# Mutating a nanobody against Candida auris uL30m

The target is the large ribosomal subunit protein uL30m from Candida auris.

Target sequence: MSQNWFYRITQLRSTIGMPPVTRKNIAALGLKRRNQTVYQRVSAATAHRLRLVKELVRIDLLKENEIEEAKKQDKQKWPKGFAQVGKL

Starting nanobody, numbered sequentially along the chain: QVQLVESGGGLVQPGGRLRLSCAASGFTSEIIPMQWYRQSPGTERELVAAIPAIFDLTDYGDSVKGRFTISRDNAKTTVYLEMNSLKPEDTATYYCSALADDVDYWGRGTQVTVSS

Co-folded model of the target and the binder:
């Protein structure tokens, strides 16, 4: 069984006031609000979509087997100003 | 049409280094997610490195993190795998892979053997 790579995508900015095409691309990624994180399989189509909205999102790369741990960390984000040794 | 050609494999001593290349041609998109996998006889194919065609993001398999570096050229159709501090367990056939549209493309592989 081969593993796949995934984009971990976090919306950093609201889509309010953005052009319809930008809002469509954000929605197609499954993003609804600022600070929401979604996981999408790496593909040429998704990469193209991400390039269109790059200024609105943070993108990380994960292996398929890392997703469960990443979801746990998304729920337990460290407070601002905490030591950054464990997360970047 | 669509073609992936790996090169740069060979025999090297432990602690040595090699640079693999993957030349991609025949794709309609200029920027394609590219990956390296490896397989030793009797084992399953293992993720080595990925360059997912967004910004300069890269990621690596746990066993090679810190020793291998993936990169691509400005034409974005050739990717490289720089392998440093090679170990006998890195011995494998290394395959280049491209995630175009609805299919994954694979090269024929290039052999890397690390032996004293």
């Amino acid at each position: 069984m081969s593993q796949n790579w995934f984009y971990r995508i976090t919306q950093l900015r609201s889509t309010i006031g953005m052009p319809p095409v930008t809002r469509k691309n954000i929605a197609a990624l499954g993003l609804k609000r600022r600070n929401q994180t979604v996981y999408q399989r790496v593909s040429a189509a998704t990469a193209h979509r991400l390039r269109l909205v790059k200024e609105l999102v943070r993108i990380d790369l994960l292996k398929e087997n890392e997703i469960e741990e990443a979801k746990k960390q998304d729920k337990q984000k460290w407070p601002k100003g905490f030591a950054q040794v464990g997360k970047l | 049409q669509v073609q992936l050609v790996e090169s740069g494999g060979g025999l090297v001593q432990p602690g040595g280094r090699l640079r693999l290349s993957c030349a991609a041609s025949g794709f309609t998109s200029e920027i394609i997610p590219m990956q390296w996998y490896r397989q030793s006889p009797g084992t399953e194919r293992e993720l080595v490195a990925a360059i997912p065609a967004i910004f300069d993001l890269t990621d690596y398999g746990d066993s090679v993190k810190g020793r291998f570096t993936i990169s691509r050229d400005n034409a974005k159709t050739t990717v490289y795998l720089e392998m440093n501090s090679l170990k006998p367990e890195d011995t494998a056939t290394y395959y280049c892979s491209a995630l175009a549209d609805d299919v994954d493309y694979w090269g024929r592989g290039t052999q890397v053997t690390v032996s004293s």

Every structure and outcome here comes from computation, and none has been measured.

## L57G and L99S

The short version for L57G with L99S: worse predicted binding. In the starting design, our first baseline, CDR2 Leu57 rests against target Ile59 and CDR3 Leu99 against target Val42. The variant yields no reliable model of the complex. Glycine and serine both give up hydrophobic surface, a plausible cost, but we cannot separate their effects.

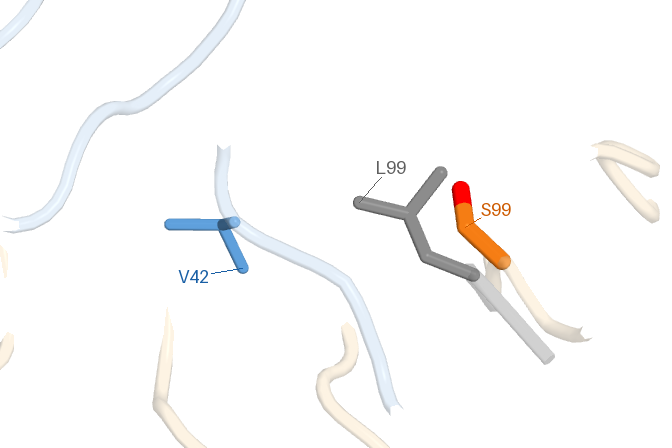
L99S near target Val42, with the variant overlaid on the earlier design's pose, the old side chain in gray, the new one in orange and target residues in blue. Dashes in these pictures mark polar contacts in a single prediction; some don't hold up in repeat predictions, and the text doesn't count them.

## D59K

Against the target, D59K makes for a worse predicted binder. CDR2 Asp59 lies against target Trp5 and Leu61 and forms a salt bridge with target Lys63, though it is also near the like-charged target Glu66. The lysine variant cannot be placed with confidence. Reversing the charge might suit the glutamate, but it presumably turns attraction to target Lys63 into repulsion.

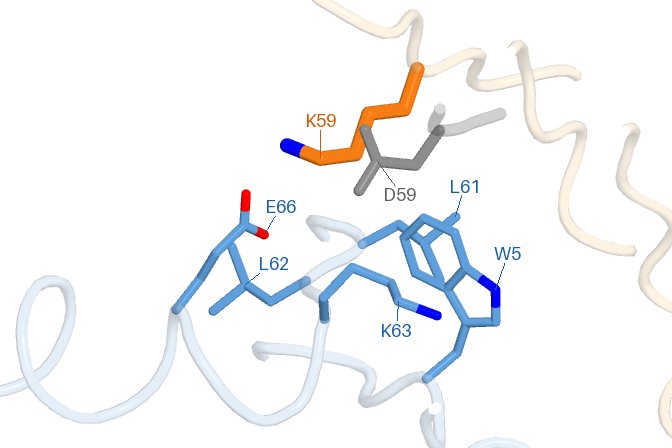
D59K with target Trp5, Leu61, Lys63 and Glu66.

## P33M

The P33M variant is predicted to perform better than the baseline. CDR1 Pro33 touches target Val42, Ser43 and Ala44. Methionine keeps the valine contact and extends to target Trp5 and Leu61, so its long, flexible side chain seems well suited to this hydrophobic patch.

The pose also shifts. Binder Glu30 gains a salt bridge with target Arg51, and binder Ile32 meets target Ser43 and Ala47, while binder Leu47, Pro52 and Ile54 each give up some packing. The benefit may therefore extend beyond the methionine itself. P33M enters the baseline.

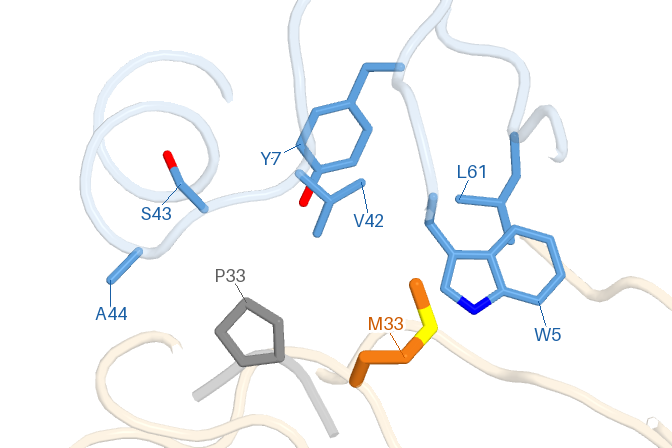
P33M with target Trp5, Val42, Ser43, Ala44 and Leu61.

## F55S and L57F

Together, F55S and L57F leave predicted affinity about the same. In CDR2, Phe55 covers target Tyr7, Leu50 and Ile59, and serine retains only the isoleucine. Binder position 57 trades target Ile59 and Leu61 for target Asp60. Meanwhile, binder Ile54 picks up the very residues that the old ring covered, which may offset the losses. Neither mutation is kept.

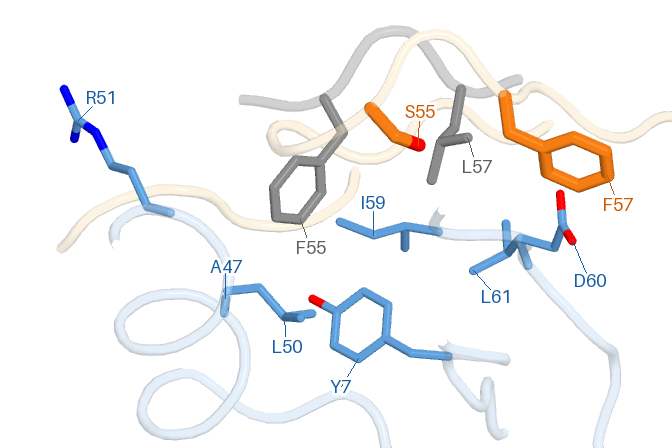
F55S and L57F with target Tyr7, Leu50, Ile59, Asp60 and Leu61.

## I32Y and M33V

The short version for I32Y with M33V: much worse binding is expected. In the baseline, CDR1 Ile32 sits on target Ser43, Ala44 and Ala47, and its neighbor Met33 reaches target Trp5, Val42 and Leu61. No dependable pose emerges for the variant. Tyrosine may be too bulky for the first site, or valine too short for the second, and this pair cannot tell us which.

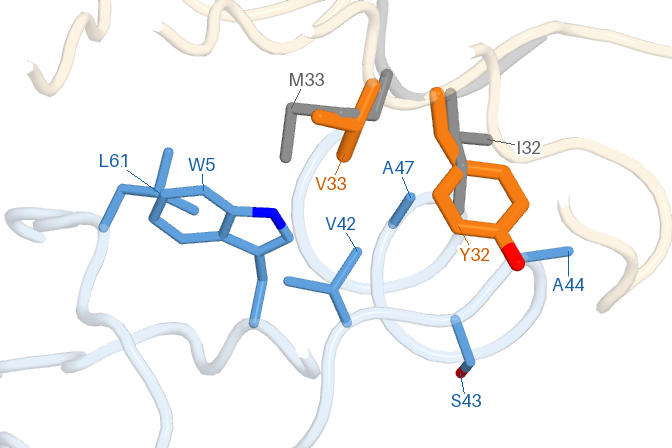
I32Y and M33V with target Trp5, Val42, Ser43, Ala44, Ala47 and Leu61.

## Q35F

Against the target, Q35F makes for a weaker binder in the prediction. CDR1 Gln35 both touches target Trp5 and hydrogen-bonds to it. Phenylalanine still touches the ring but has no polar group to make that bond. Binder framework residue Tyr37 also loses its contact with target Ser2 and its hydrogen bond to the backbone of target Gln3. A new contact between binder Asp104 and target Ser2 apparently does not compensate.

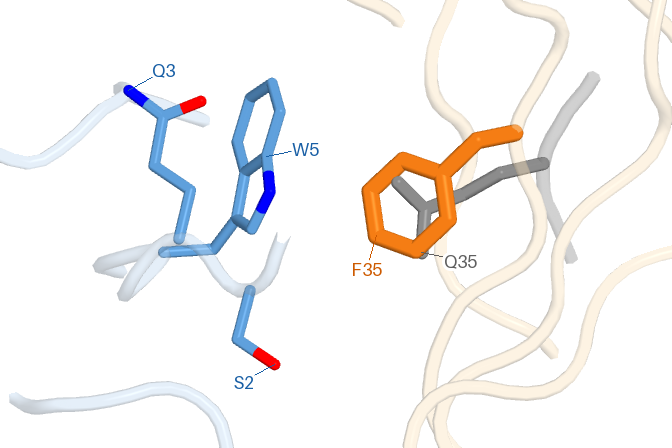
Q35F with target Ser2, Gln3 and Trp5.

## A50P and D102T

The variant carrying A50P and D102T is expected to perform worse than the baseline. CDR2 Ala50 lies against target Trp5, while CDR3 Asp102 touches target Ser43 and hydrogen-bonds to the backbone of target Ala44. The variant's placement is too uncertain to read contacts from. Proline could distort the binder's backbone, and threonine could forfeit the hydrogen bond, so either may be responsible.

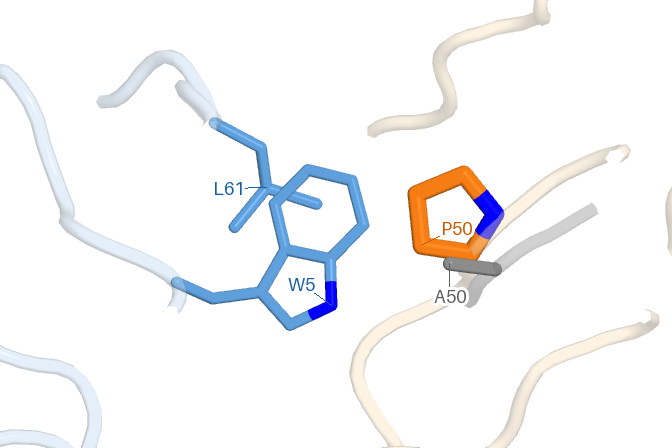
A50P with target Trp5 and Leu61.

## I32T

The I32T mutation leaves predicted affinity essentially unchanged. Threonine preserves the CDR1 isoleucine's contacts with target Ser43 and Ala44 but no longer reaches target Ala47. Elsewhere, gains and losses seem to balance. Binder Glu30 loses its salt bridge with target Arg51, while binder Asp102 exchanges its hydrogen bond to target Ala44 for a salt bridge with target Arg41. A smaller branched residue appears tolerable here, but the baseline keeps isoleucine.

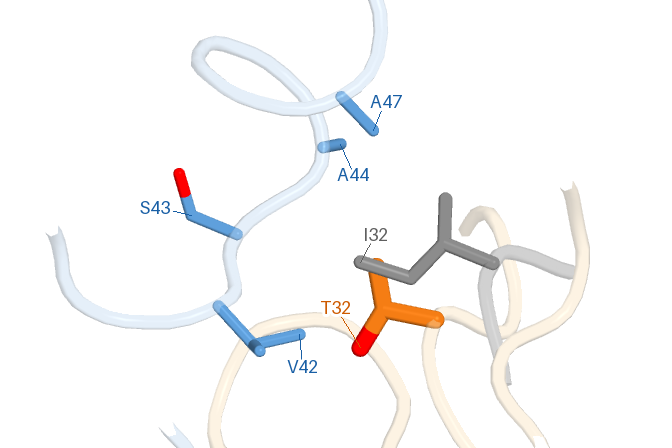
I32T with target Val42, Ser43, Ala44 and Ala47.

## A50L

The short version for A50L: worse modelled binding. Leucine contacts target Trp5 just as the CDR2 alanine does, and finds no new partner. Other contacts disappear: binder Met33 leaves target Leu61, binder Ile32 leaves target Ala47, and binder Tyr37 leaves target Ser2. We can infer that there is little room beside the tryptophan, and that extra bulk pushes other parts of the interface apart.

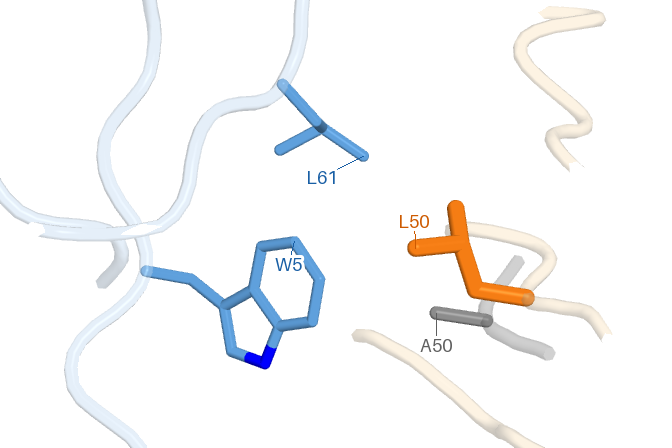
A50L with target Trp5 and Leu61.

## I54D

Against the target, I54D makes for a better predicted binder. In the current pose, CDR2 Ile54 touches only target Arg51, a positively charged helix residue. Aspartate keeps that contact and adds a salt bridge, with no changes elsewhere. This is an unusually clean comparison, and the complementary charge is the likely explanation. I54D joins P33M in the baseline.

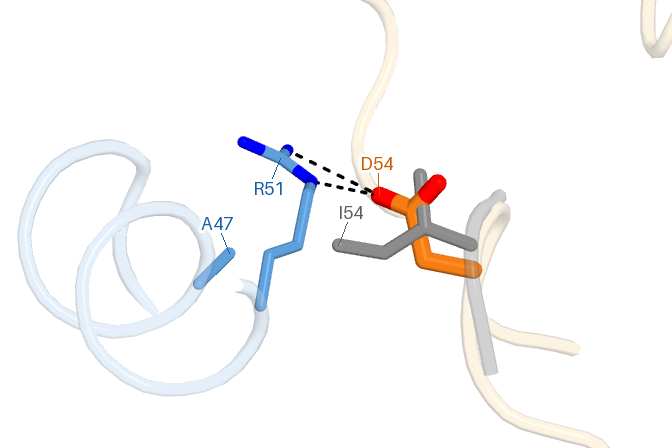
I54D with target Ala47 and Arg51.

## M33Y

The M33Y variant is predicted to perform worse than the baseline. Tyrosine retains the CDR1 methionine's contacts with target Trp5 and Val42 but misses target Leu61. Binder Gln35 also stops packing against target Trp5, and binder Trp106 leaves target Ser2. New contacts from binder Leu57 and Asp59 do not make up the difference. A rigid ring probably follows this patch less well than a flexible chain.

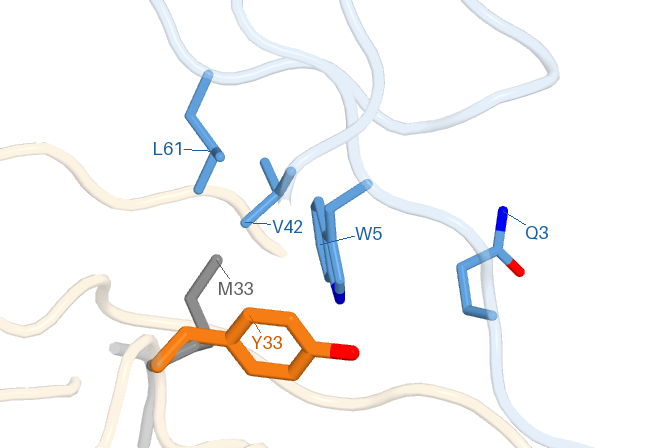
M33Y with target Gln3, Trp5, Val42 and Leu61.

## Q35L

The Q35L mutation compromises predicted affinity for the target. Like phenylalanine earlier, leucine at this CDR1 position touches target Trp5 without the glutamine's hydrogen bond. Binder Tyr37 again loses its hold on target Ser2 and Gln3, and binder Met33 slips off target Val42. Because leucine is close to glutamine in size, the two variants together point to the missing polar group more than to bulk.

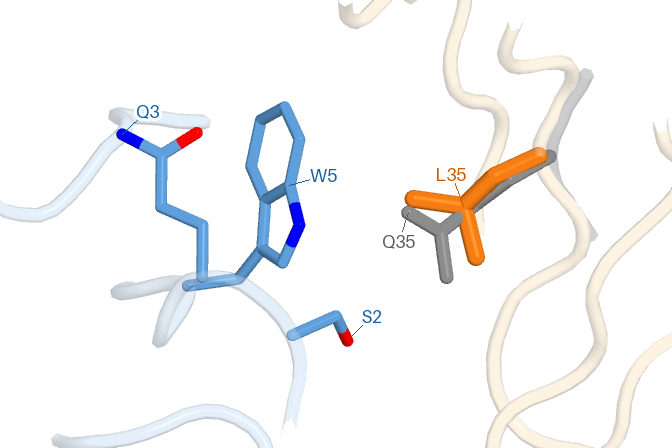
Q35L with target Ser2, Gln3 and Trp5.

## A50M

The short version for A50M: binding is predicted to be weaker. Methionine keeps the CDR2 alanine's contact with target Trp5 and also reaches target Leu61. However, binder Met33 loses that same leucine, binder Gln35 loses its packing against the tryptophan, and binder Leu57 leaves target Asp60. As with A50L, the larger side chain seems to displace its neighbors. Always weigh a new contact against those it costs.

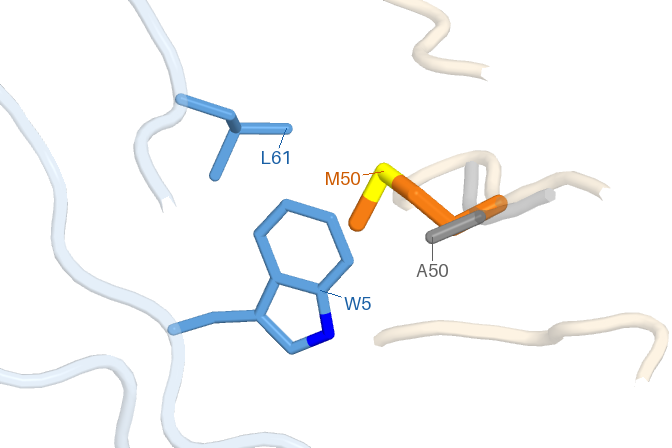
A50M with target Trp5 and Leu61.

## L57Y

Against the target, L57Y makes for a far worse predicted binder. CDR2 Leu57 lies along the target strand at Ile59, Asp60 and Leu61. Tyrosine keeps the first two and touches target Arg58, but gives up target Leu61. Leucine probably fits this strand better than a ring does, although so modest a change in contacts does not explain so large a drop.

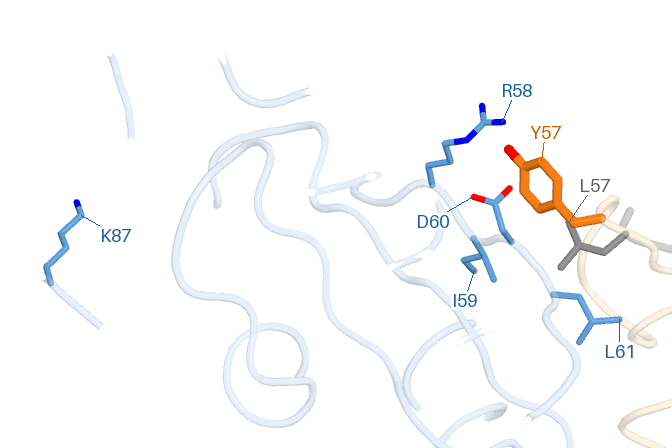
L57Y with target Arg58, Ile59, Asp60 and Leu61.

## F55S and L57Y

The variant combining F55S and L57Y is expected to perform far worse than the baseline. CDR2 Phe55 now covers target Tyr7, Leu50, Arg51 and Ile59, next to binder Leu57 on the target strand. With both replaced, no trustworthy pose is found.

L57Y alone is already very costly, so we cannot assign the serine a share. Note also that binder Ile54, which may have compensated for F55S earlier, is now an aspartate and is poorly suited to that role.

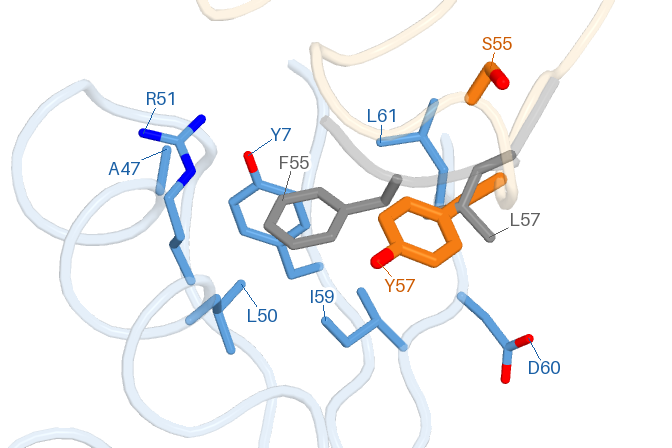
F55S and L57Y with target Tyr7, Leu50, Arg51, Ile59, Asp60 and Leu61.

## D56I

The D56I mutation lowers predicted affinity for the target. Neither aspartate nor isoleucine at this CDR2 position makes a lasting contact with the target, so the contacts do not explain the result. One possibility is that a bulky, branched side chain disturbs the shape of the loop.

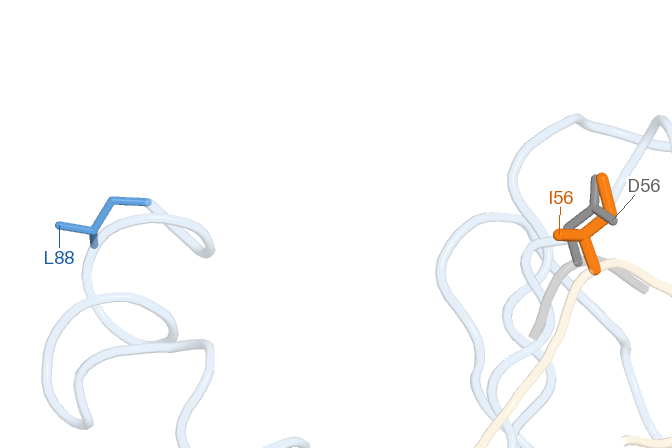
D56I with target Leu88.

## D56A

The short version for D56A: likely no change. Alanine, like the CDR2 aspartate, has no consistent partner on the target. Contact with target Val42 passes from binder Met33 to binder Ile32, and binder Leu57 gains target Tyr7. Since the charge can go without apparent cost, the D56I result probably reflects what isoleucine adds. The baseline keeps aspartate.

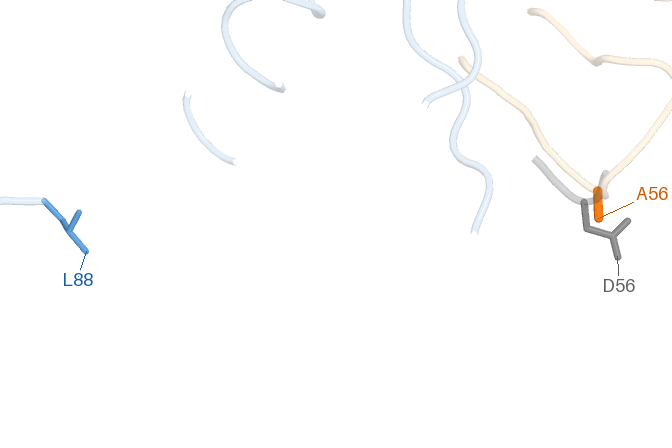
D56A with target Leu88.

## I32V and D59Y

Against the target, I32V with D59Y makes for a better predicted binder. In CDR1, valine keeps the isoleucine's contacts with target Ser43 and Ala44 and adds target Val42. In CDR2, tyrosine gives up the aspartate's salt bridge with target Lys63, but it also removes the negative charge near target Glu66. It stays against target Trp5 while packing against and hydrogen-bonding to both charged residues.

Elsewhere, binder Asp102 gains a salt bridge with target Arg41, and binder Leu47 and Tyr60 lose contact with target Lys63. A neutral, polar ring plausibly suits a site with both charges better than aspartate or lysine does. Still, neither mutation is tested alone, so the credit belongs to the pair. Both enter the baseline.

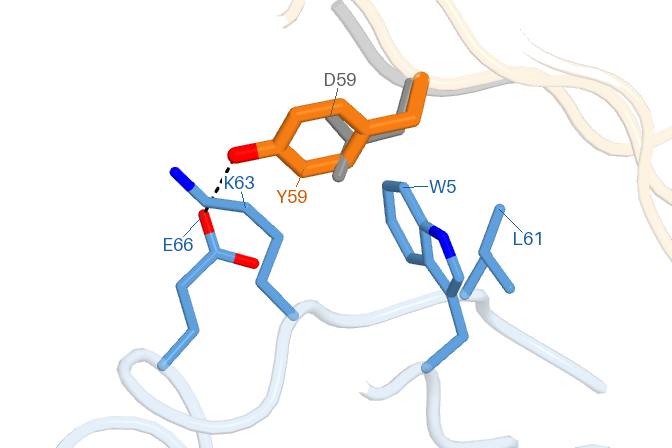
D59Y with target Trp5, Leu61, Lys63 and Glu66.

## P52M and L57F

The variant with P52M and L57F is predicted to perform far worse than the baseline. In CDR2, methionine keeps the proline's contact with target Leu61 and adds target Tyr7. Phenylalanine retains only target Ile59, where the leucine also reaches target Tyr7, Asp60 and Leu61. Binder Val32 and Met33 both lose target Val42. The reduced packing at binder position 57 may matter, but so may the loss of proline's rigidity, especially since the earlier pair containing L57F comes out even.

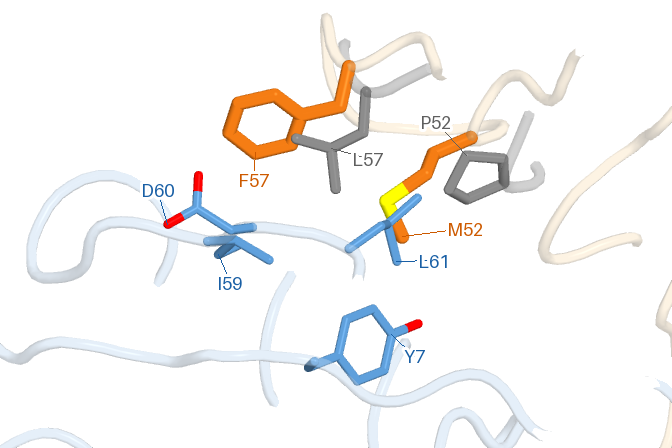
P52M and L57F with target Tyr7, Ile59, Asp60 and Leu61.

## The final design and what the target wants

The best design carries I32V, P33M, I54D and D59Y. It is predicted to bind far better than the starting nanobody, with moderate confidence in the modelled interface.

Final sequence: QVQLVESGGGLVQPGGRLRLSCAASGFTSEIVMMQWYRQSPGTERELVAAIPADFDLTYYGDSVKGRFTISRDNAKTTVYLEMNSLKPEDTATYYCSALADDVDYWGRGTQVTVSS

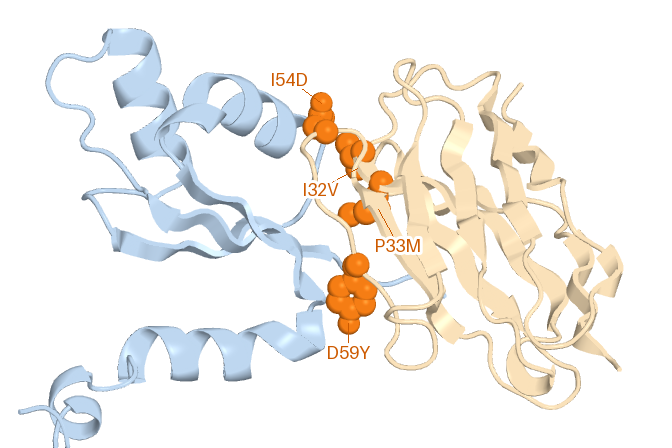
The final complex, with the target in pale blue, the binder in pale orange and side chains that differ from the start as orange spheres.

Around target Trp5, the predictions favor a flexible hydrophobic methionine at binder position 33, which also reaches target Val42 and Leu61. They favor a small alanine at binder position 50 and a hydrogen-bonding glutamine at 35, with binder Tyr37 bonding to the backbone of target Gln3. Beside target Ser43 and Ala44, a compact branched residue suits binder position 32.

Along the target surface formed by Tyr7, Leu50, Ile59 and Leu61, they favor keeping binder Leu57. Binder Pro52 and Phe55 also pack here, though neither is tested alone. Target Arg51 calls for acidic partners, supplied by binder Asp54 and Glu30. At binder position 59, facing target Lys63 and Glu66, the best design uses a neutral tyrosine that hydrogen-bonds to both.

On the binder, the predictions argue against tyrosine at 33 or 57, hydrophobic replacements at 35, added bulk at 50, isoleucine at 56 and positive charge at 59.